Client: An arginine stands out on our target, the ParE plasmid stabilization protein from Aminicella lysinilytica: a positive charge on a loop, close to a greasy patch. ParE proteins are the toxin half of toxin-antitoxin pairs. The binder is an antibody Fv, and I number each chain straight through from its first residue.
Target sequence: MGKCSISFASPAKDDIMQIRTYISNVLKNKKAARDTIDIIERAVMSLSEMPERGRKVLDEDIDAQGIRFIIAGNFVIFFRIDAESIIIIRILHNKRNWRELLQGDSKQVKE
Starting binder, heavy then light chain: VH: EVQLQESGAELMKPGASVKISCKATGYDITNNLMEWIKQRPGHSLEWIGEIVHSLGQAYYNEKVKGKVTFTADASSNTAYMQLSSLTSEDSAVYYCARNDWAIDYWGQGTTLTVSS VL: DIELTQSPATLSVTPGDSVSLSCRASQSVSKLLHWYQQKSHESPRLLIKYASTLMSGIPSRFSGSGSGTDFTLSINSVETEDFGVYFCQQSYDLPSTFGGGTKLDIK

The predicted pose of the binder on its target:
């Protein structure tokens, strides 16, 4: 039984920090912030042994990138499997525009 | 407590369409995947597909492509499966079920009978 | 599609016996294999997820093992409430698939 290594792309690191900071500082609830991060971390760690539990995203542009997702409470964790590595791409609240945020180019603005 | 309540049994004629509802209580359907599963009498369970409420996407078994449509209404916390162009082969019990790492809560089943 | 073959199709036992039910996948499904119990006229109930994780509220006499292609559900000292049909299910690849079931009958 092999375990995949897990790494976070820069936007995913920013996502988790923003989630923690918003709940802790804006909503004034440090316990909820900790609980939310724990749920996300547990879901992410499950990918090291069971990366295929993530479903592939159905989208013509995104599917070609091999992006998968899992659900963690109110959040969707988007990731890719690259050989023996799991790359966490984004961690987004389920109300956000995931399609726009996962665009193939790295820029937020389209021509 | 998580519960999934399906609509009642249906008696339909060939060629008709039917819409089965699945009301969830105890959780928000937008926080999980929902599975739809068919069971004909004396047969095993057959995966029809799933709706991913978070992404607004549905995944269908290729065998039911064009026959089945999944929808949901987040405001009423209710999912729906529509079957069209019914035949006797569609006579079965249909389950909605929550997927949380695995299929952990099942509706009570909706018995569909298609006969002349 | 990944085919799951369950054996035996029917297993007749006396309460108190210990039994093992087999599920074999046509290709590796890693540990993404789950076990369900269905009693007559009831919905299925999840017993074990990811090959070996026992669900809360399921008696400890149930256990699961295996990885890849060969999986086993074990019941230690069968009780009368355990009779019914047992299904395995893989969630490794779509479409998700179920085995044909093993019926556990009273002898």
């Amino acid at each position: 039984m092999g375990k995949c290594s897990i790494s976070f792309a820069s936007p995913a690191k920013d996502d988790i920090m923003q989630i923690r900071t918003y709940i802790s500082n804006v909503l004034k609830n440090k316990k909820a912030a900790r609980d939310t991060i724990d749920i996300i971390e547990r879901a992410v760690m499950s990918l090291s042994e069971m990366p295929e539990r993530g479903r592939k995203v159905l989208d013509e542009d995104i599917d070609a990138q091999g992006i998968r997702f899992i659900i963690a409470g109110n959040f969707v964790i988007f990731f890719r499997i690259d050989a023996e590595s799991i790359i966490i791409i984004r961690i987004l609240h389920n109300k956000r525009n995931w399609r726009e945020l996962l665009q193939g180019d790295s820029k937020q603005v389209k021509e | 407590e998580v519960q999934l309540q399906e609509s009642g049994a249906e008696l339909m004629k060939p060629g008709a369409s039917v819409k089965i509802s699945c009301k969830a209580t105890g959780y928000d359907i937008t926080n999980n995947l929902m599975e739809w599963i068919k069971q004909r009498p004396g047969h095993s369970l057959e995966w029809i597909g799933e709706i991913v409420h978070s992404l607004g996407q549905a995944y269908y078994n290729e065998k039911v492509k064009g026959k089945v449509t999944f929808t949901a209404d987040a405001s009423s916390n209710t999912a729906y499966m529509q079957l069209s162009s019914l035949t006797s082969e569609d006579s079965a019990v249909y389950y909605c079920a929550r997927n949380d790492w695995a299929i952990d809560y099942w509706g009570q089943g909706t018995t569909l009978t298609v006969s002349s | 599609d990944i085919e799951l073959t369950q054996s035996p199709a029917t297993l007749s036992v006396t309460p108190g016996d210990s039994v093992s039910l087999s599920c074999r996948a046509s290709q590796s499904v890693s540990k993404l294999l789950h076990w369900y119990q269905q009693k007559s006229h009831e919905s299925p109930r999840l017993l074990i997820k990811y090959a070996s994780t026992l669900m809360s509220g399921i008696p400890s006499r149930f256990s699961g093992s295996g990885s890849g292609t060969d999986f086993t559900l074990s019941i230690n000292s069968v009780e009368t409430e355990d009779f019914g049909v047992y299904f395995c299910q893989q969630s490794y690849d779509l479409p998700s698939t179920f085995g044909g079931g093993t019926k556990l009958d009273i002898k």

Consultant: That arginine is target R55. In the starting model, H:E50 in CDR-H2 forms a salt bridge with it. Nearby, H:L55 sits against target F69, F78 and W98, while L:L32 and L:Y50 cover target M50 and R53. All of this is computed: the structures are models, and each verdict on binding is a prediction drawn from how the modelled interface scores, not a measurement.

Client: My supervisor wants this checked: with L to M at position H:55, L to W at L:32 and L to Y at L:94, is it a better binder than the current lead?

Consultant: No, it's predicted to be a much poorer binder, so the starting design remains the lead. Before the swaps, H:L55 fills the greasy patch, L:L32 touches target M50 and R53, and L:L94 lies against target R55. Afterwards the model can't settle on a placement for the new side chains, so there are no contacts to read and no way to say which swap does the harm.

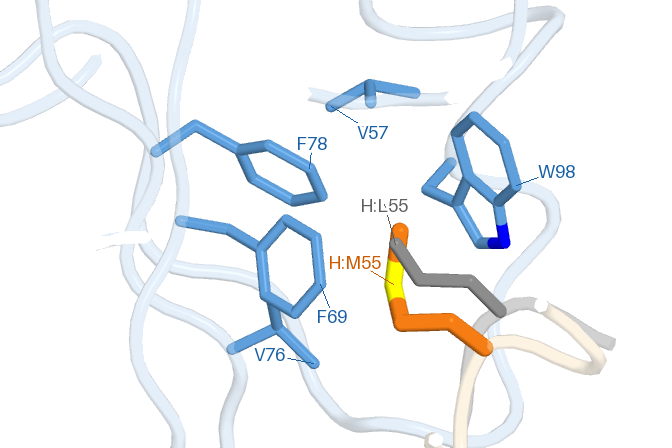
Close-up of L to M at position H:55, with target V57, F69, V76, F78 and W98; the old side chain is gray, the new one orange and the target blue. Each close-up shows one of several predicted models, with close polar atoms joined by dashes; some don't hold up in repeat predictions, and the text doesn't count them.

Client: Quick sanity check on L to F at L:32, Y to Q at L:92 and L to N at L:94: gain, loss or wash?

Consultant: A large loss, by prediction; the lead stays. L:Y92, in CDR-L3, rests on target E52 before the change, and the two leucines cover target M50, R53 and R55. Again the model finds no dependable position for the replacements. Three light-chain contacts change at once, so the cause can't be pinned to one.

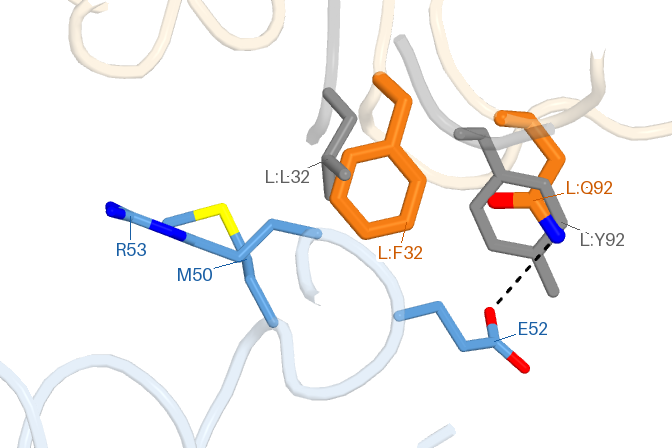
Close-up of L to F at position L:32 and Y to Q at position L:92, with target M50, E52 and R53.

Client: Would S to K at L:30 and S to L at L:96 tighten or loosen the grip on the target?

Consultant: Tighten it, the model predicts, and both swaps carry forward. L:S30, in CDR-L1, only grazes target E49; L:K30 reaches target E52 and forms a salt bridge, a natural match of opposite charges. L:L96 merely brushes target R55. Elsewhere H:E35 gains a salt bridge with target R55, while L:Y50 loses its hydrogen bond to target R53. The new charge pair probably helps, but the round doesn't isolate it.

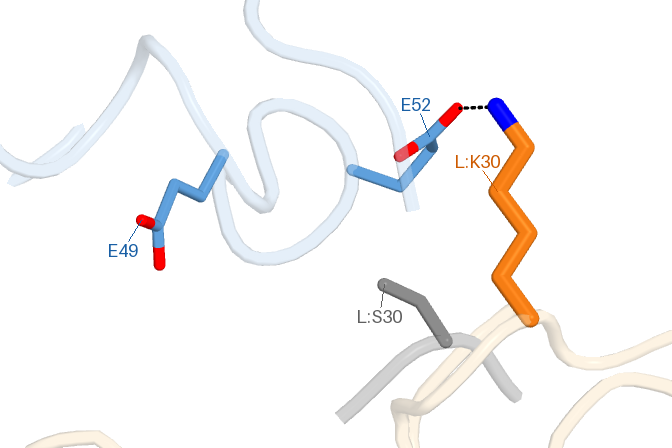
Close-up of S to K at position L:30, with target E49 and E52.

Client: Does the variant with E to D at H:50, L to I at H:55 and Y to H at L:92 bind less or more avidly than the current lead?

Consultant: About equally avidly, as predicted, so the lead is unchanged. H:D50 keeps the salt bridge with target R55, as its negative charge would suggest. H:I55 still meets target F69 and W98 but gives up V76 and F78. L:H92 stays against target E52. New contacts from H:V52 to target I71 and from H:S54 to target N94 may offset the loss.

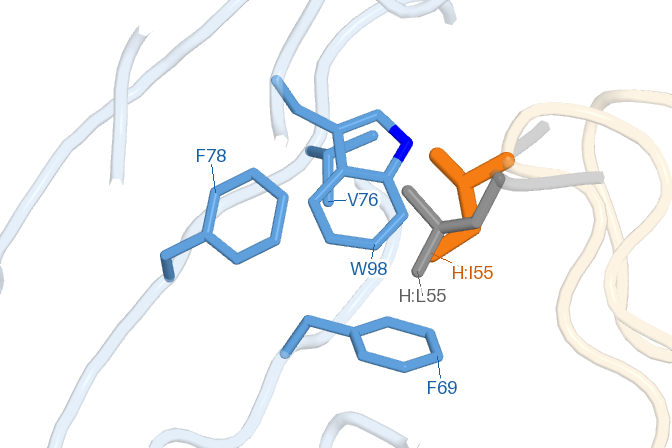
Close-up of L to I at position H:55, with target F69, V76, F78 and W98.

Client: Next, A to L at H:58 and L to V at L:32. Is this a better binder than the lead?

Consultant: No, a poorer one by prediction, and it is dropped. L:L32 spans target M50, E52 and R53; the smaller L:V32 keeps only M50. H:L58 adds no more than a graze of target L58, and the salt bridge between H:E35 and target R55 disappears. The shorter side chain plausibly costs contact, though the two swaps came together.

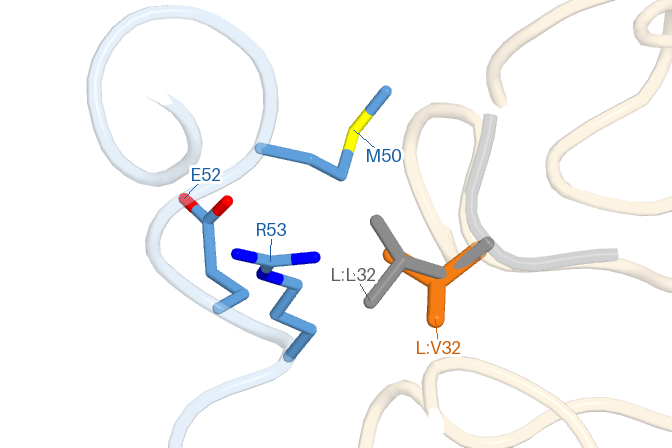
Close-up of L to V at position L:32, with target M50, E52 and R53.

Client: T to F at H:30 with W to E at H:101: gain, loss or wash?

Consultant: A predicted gain, and both swaps join the lead. H:W101, in CDR-H3, lies on target S46 and R53; H:E101 trades that for a salt bridge with R53. Acid facing arginine is a sound charge match and may be what helps. H:F30, in CDR-H1, grazes target N94 just as T did. Next to it, H:N31 picks up hydrogen bonds to target N74 and N94.

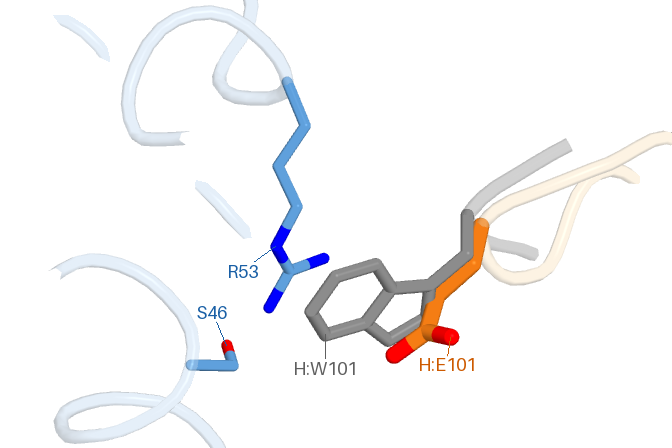
Close-up of W to E at position H:101, with target S46 and R53.

Client: Would N to L at H:32, L to D at H:33 and L to F at H:55 tighten or loosen the grip?

Consultant: Loosen it badly, according to the prediction, so the lead holds. H:L33 lies against target R55 beforehand; H:D33 only grazes target I71. H:F55 keeps target F69, V76 and W98 but loses F78. H:L32 finds no steady partner, and the H:E35 salt bridge to target R55 goes. A charged side chain beside greasy I71 is a likely handicap, but the round can't isolate it.

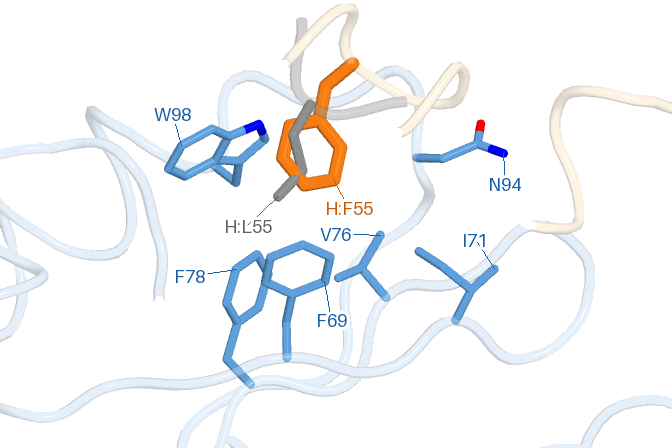
Close-up of L to F at position H:55, with target F69, I71, V76, F78, N94 and W98.

Client: And N to A at H:32, G to E at H:56 and A to T at H:58: does this variant bind less or more avidly than the lead?

Consultant: More avidly, by prediction, and all three swaps are kept. The contacts don't really say why. H:A32 grazes target I71 as N did, H:E56 touches nothing steadily, and H:T58 loses a faint contact with target L58. The visible gain is next door, where H:F30 now rests on target K95.

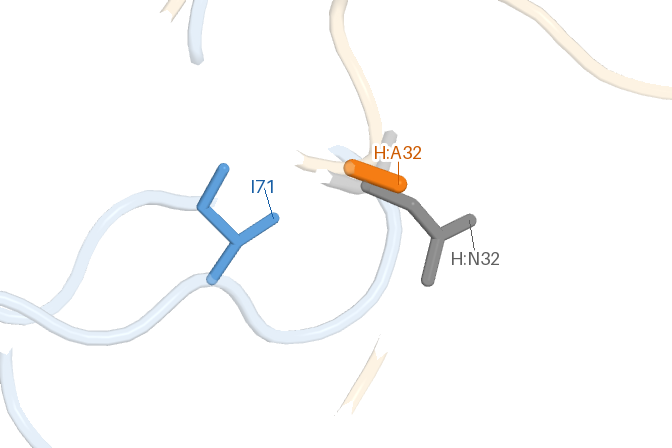
Close-up of N to A at position H:32, with target I71.

Client: Is V to I at H:52, Y to W at L:50 and Y to R at L:92 a better binder than the current lead?

Consultant: No, it's predicted to be poorer, and the lead stands. H:I52 keeps V's contact with target F69. L:W50 covers target M50 and R53 but lacks the hydrogen bond that L:Y50 makes to R53, a possible cost. L:R92 even adds a salt bridge with target E52, so one extra charge pair doesn't rescue the set.

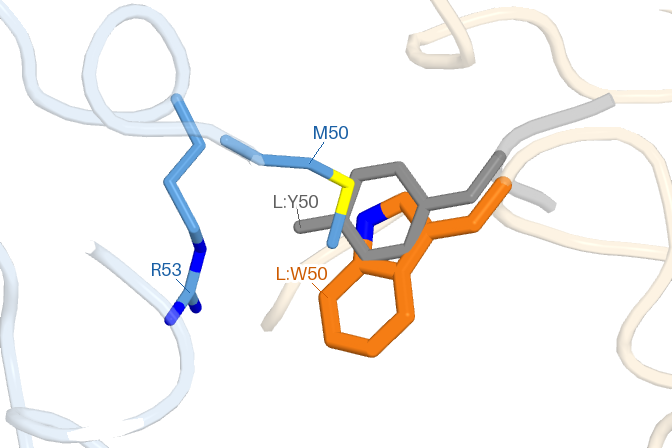
Close-up of Y to W at position L:50, with target M50 and R53.

Client: Sanity check on L to E at H:33 and S to Q at H:54: gain, loss or wash?

Consultant: A loss, by prediction; neither is adopted. H:Q54 gains plenty: contact with target I71, V76 and N94, plus a hydrogen bond to the backbone of G73. H:E33 stays on target I71, but a charge suits that greasy side chain poorly, which may outweigh the gains. Also lost are H:F30 on target K95, the hydrogen bond from H:N31 to N94 and the H:E35 salt bridge to R55.

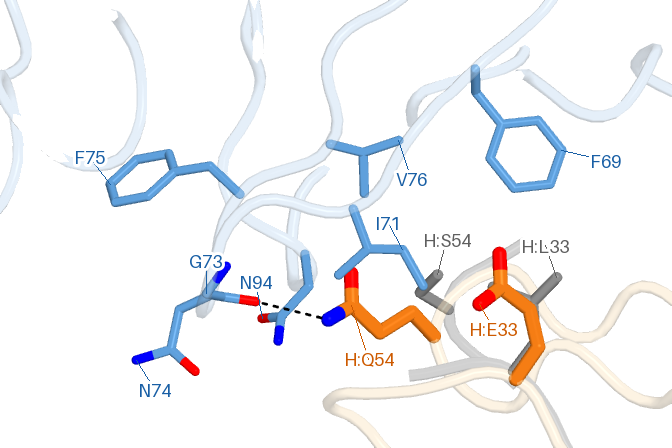
Close-up of S to Q at position H:54 and L to E at position H:33, with target F69, I71, G73, N74, F75, V76 and N94.

Client: Would S to T at H:54, K to R at L:31 and L to W at L:32 tighten or loosen the grip?

Consultant: Loosen it greatly, the prediction says, so the lead is untouched. L:W32 still meets target M50, E52 and R53, as L does. H:T54 hydrogen-bonds to the backbone of target N94, and L:R31 gains M50. Yet L:K30 and L:Y92 both lose their contact with target E52. The bulkier W may crowd these neighbours, though that is only an inference.

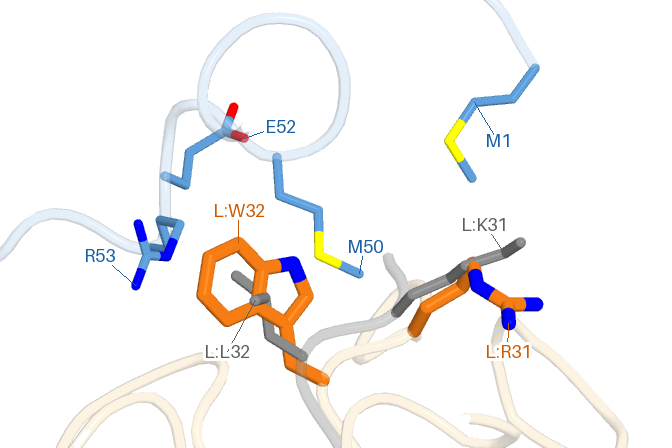
Close-up of L to W at position L:32 and K to R at position L:31, with target M1, M50, E52 and R53.

Client: With L to K at H:33 and L to F at H:55, does it bind less or more avidly than the lead?

Consultant: Less avidly, by prediction, and the lead remains. H:K33 leaves target I71 and puts a positive charge near target R55, where like charges should repel. H:F55 keeps target F69, V76 and W98 but misses F78. The H:E35 salt bridge to R55 and the contact of H:E101 with R53 vanish as well.

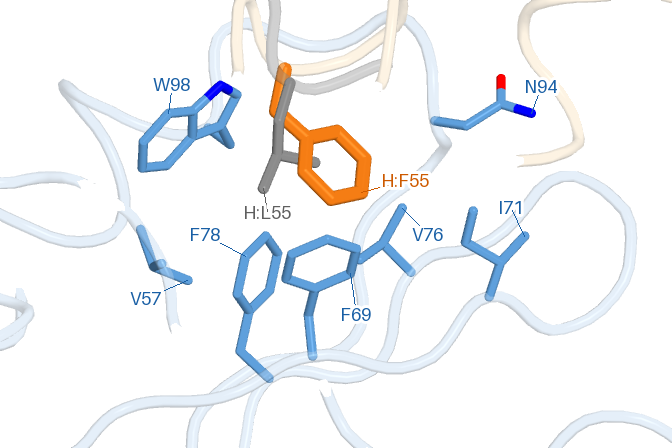
Close-up of L to F at position H:55, with target V57, F69, I71, V76, F78, N94 and W98.

Client: S to V at H:54, K to S at L:30 and L to S at L:96: a better binder than the lead?

Consultant: No, the prediction puts them on par, and the lead stays. Losing L:K30 costs the salt bridge with target E52, and the H:E35 bridge to R55 goes too. In return, H:V54 reaches target V76 while keeping N94, a greasy pairing that may compensate. So L:K30 looks useful rather than essential.

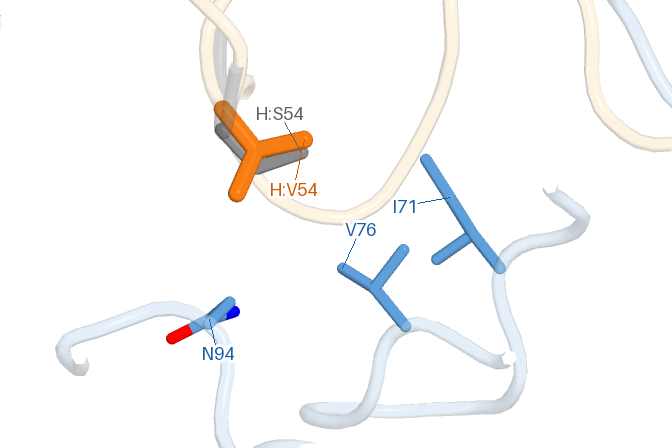
Close-up of S to V at position H:54, with target I71, V76 and N94.

Client: F to N at H:30 with S to G at L:91: gain, loss or wash?

Consultant: A wash, by prediction, with no change to the lead. H:F30 rests on target N94 and K95; H:N30 only grazes I71 and N94. L:G91 keeps a faint touch on target E52 but not on R55. The contacts thin out without a predicted penalty, which suggests this edge is forgiving.

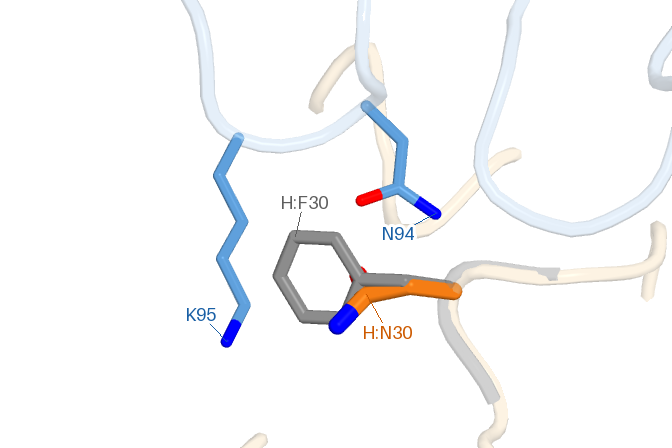
Close-up of F to N at position H:30, with target N94 and K95.

Client: Would F to S at H:30, N to Q at H:31 and Y to P at L:50 tighten or loosen the grip?

Consultant: Neither, by prediction; the lead is kept. H:S30 only grazes target I71 and N94. H:Q31 holds its hydrogen bond to target N74 but loses the one to N94, and L:P50 keeps M50 without the hydrogen bond to R53. Why these losses cost nothing isn't clear from the contacts.

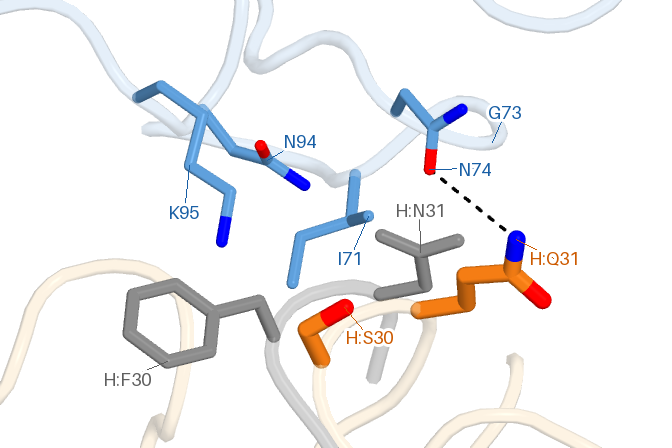
Close-up of N to Q at position H:31 and F to S at position H:30, with target I71, G73, N74, N94 and K95.

Client: So which design comes out on top?

Consultant: The one from the round with A at H:32, E at H:56 and T at H:58. It also carries K at L:30, L at L:96, F at H:30 and E at H:101, and is predicted to bind far better than the start.
Best design, heavy then light chain: VH: EVQLQESGAELMKPGASVKISCKATGYDIFNALMEWIKQRPGHSLEWIGEIVHSLEQTYYNEKVKGKVTFTADASSNTAYMQLSSLTSEDSAVYYCARNDEAIDYWGQGTTLTVSS VL: DIELTQSPATLSVTPGDSVSLSCRASQSVKKLLHWYQQKSHESPRLLIKYASTLMSGIPSRFSGSGSGTDFTLSINSVETEDFGVYFCQQSYDLPLTFGGGTKLDIK

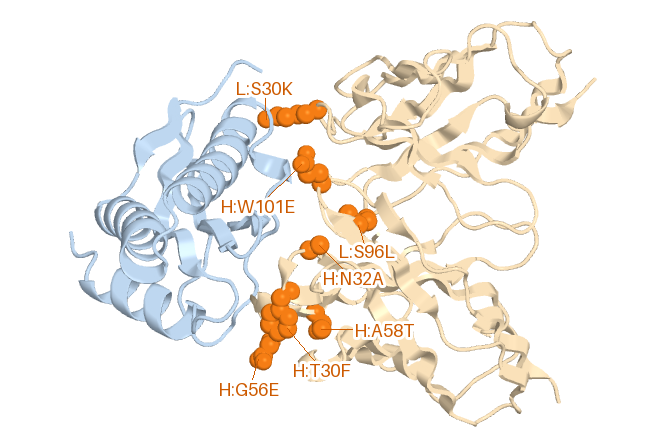
The whole final complex, with the target pale blue, the binder pale orange and the side chains that differ from the start as orange spheres.

Client: What does this target want from a binder?

Consultant: The predictions favor a greasy center with acids around it. At H:55, keep L against target F69, V76, F78 and W98; I holds level, while M and F appear only in losing rounds. At H:33, stay greasy near target I71: D, E and K all sit in losing rounds. L:32 favors L, since V, F and W all coincide with losses.

For target R55, keep an acid at H:50, where E and D both serve, and E at H:35. E at H:101 suits target R53. K at L:30 pairs with target E52, but S there can break even in other company. L:94 is best left as L, as Y and N appear only in heavy losses.

The rim is looser: H:30 accepts F, N or S, and H:31 accepts N or Q. Avoid charge at H:33, above all a positive one near target R55, and avoid bulk at L:32. Most swaps were tested in groups, so treat these as leanings, not proofs.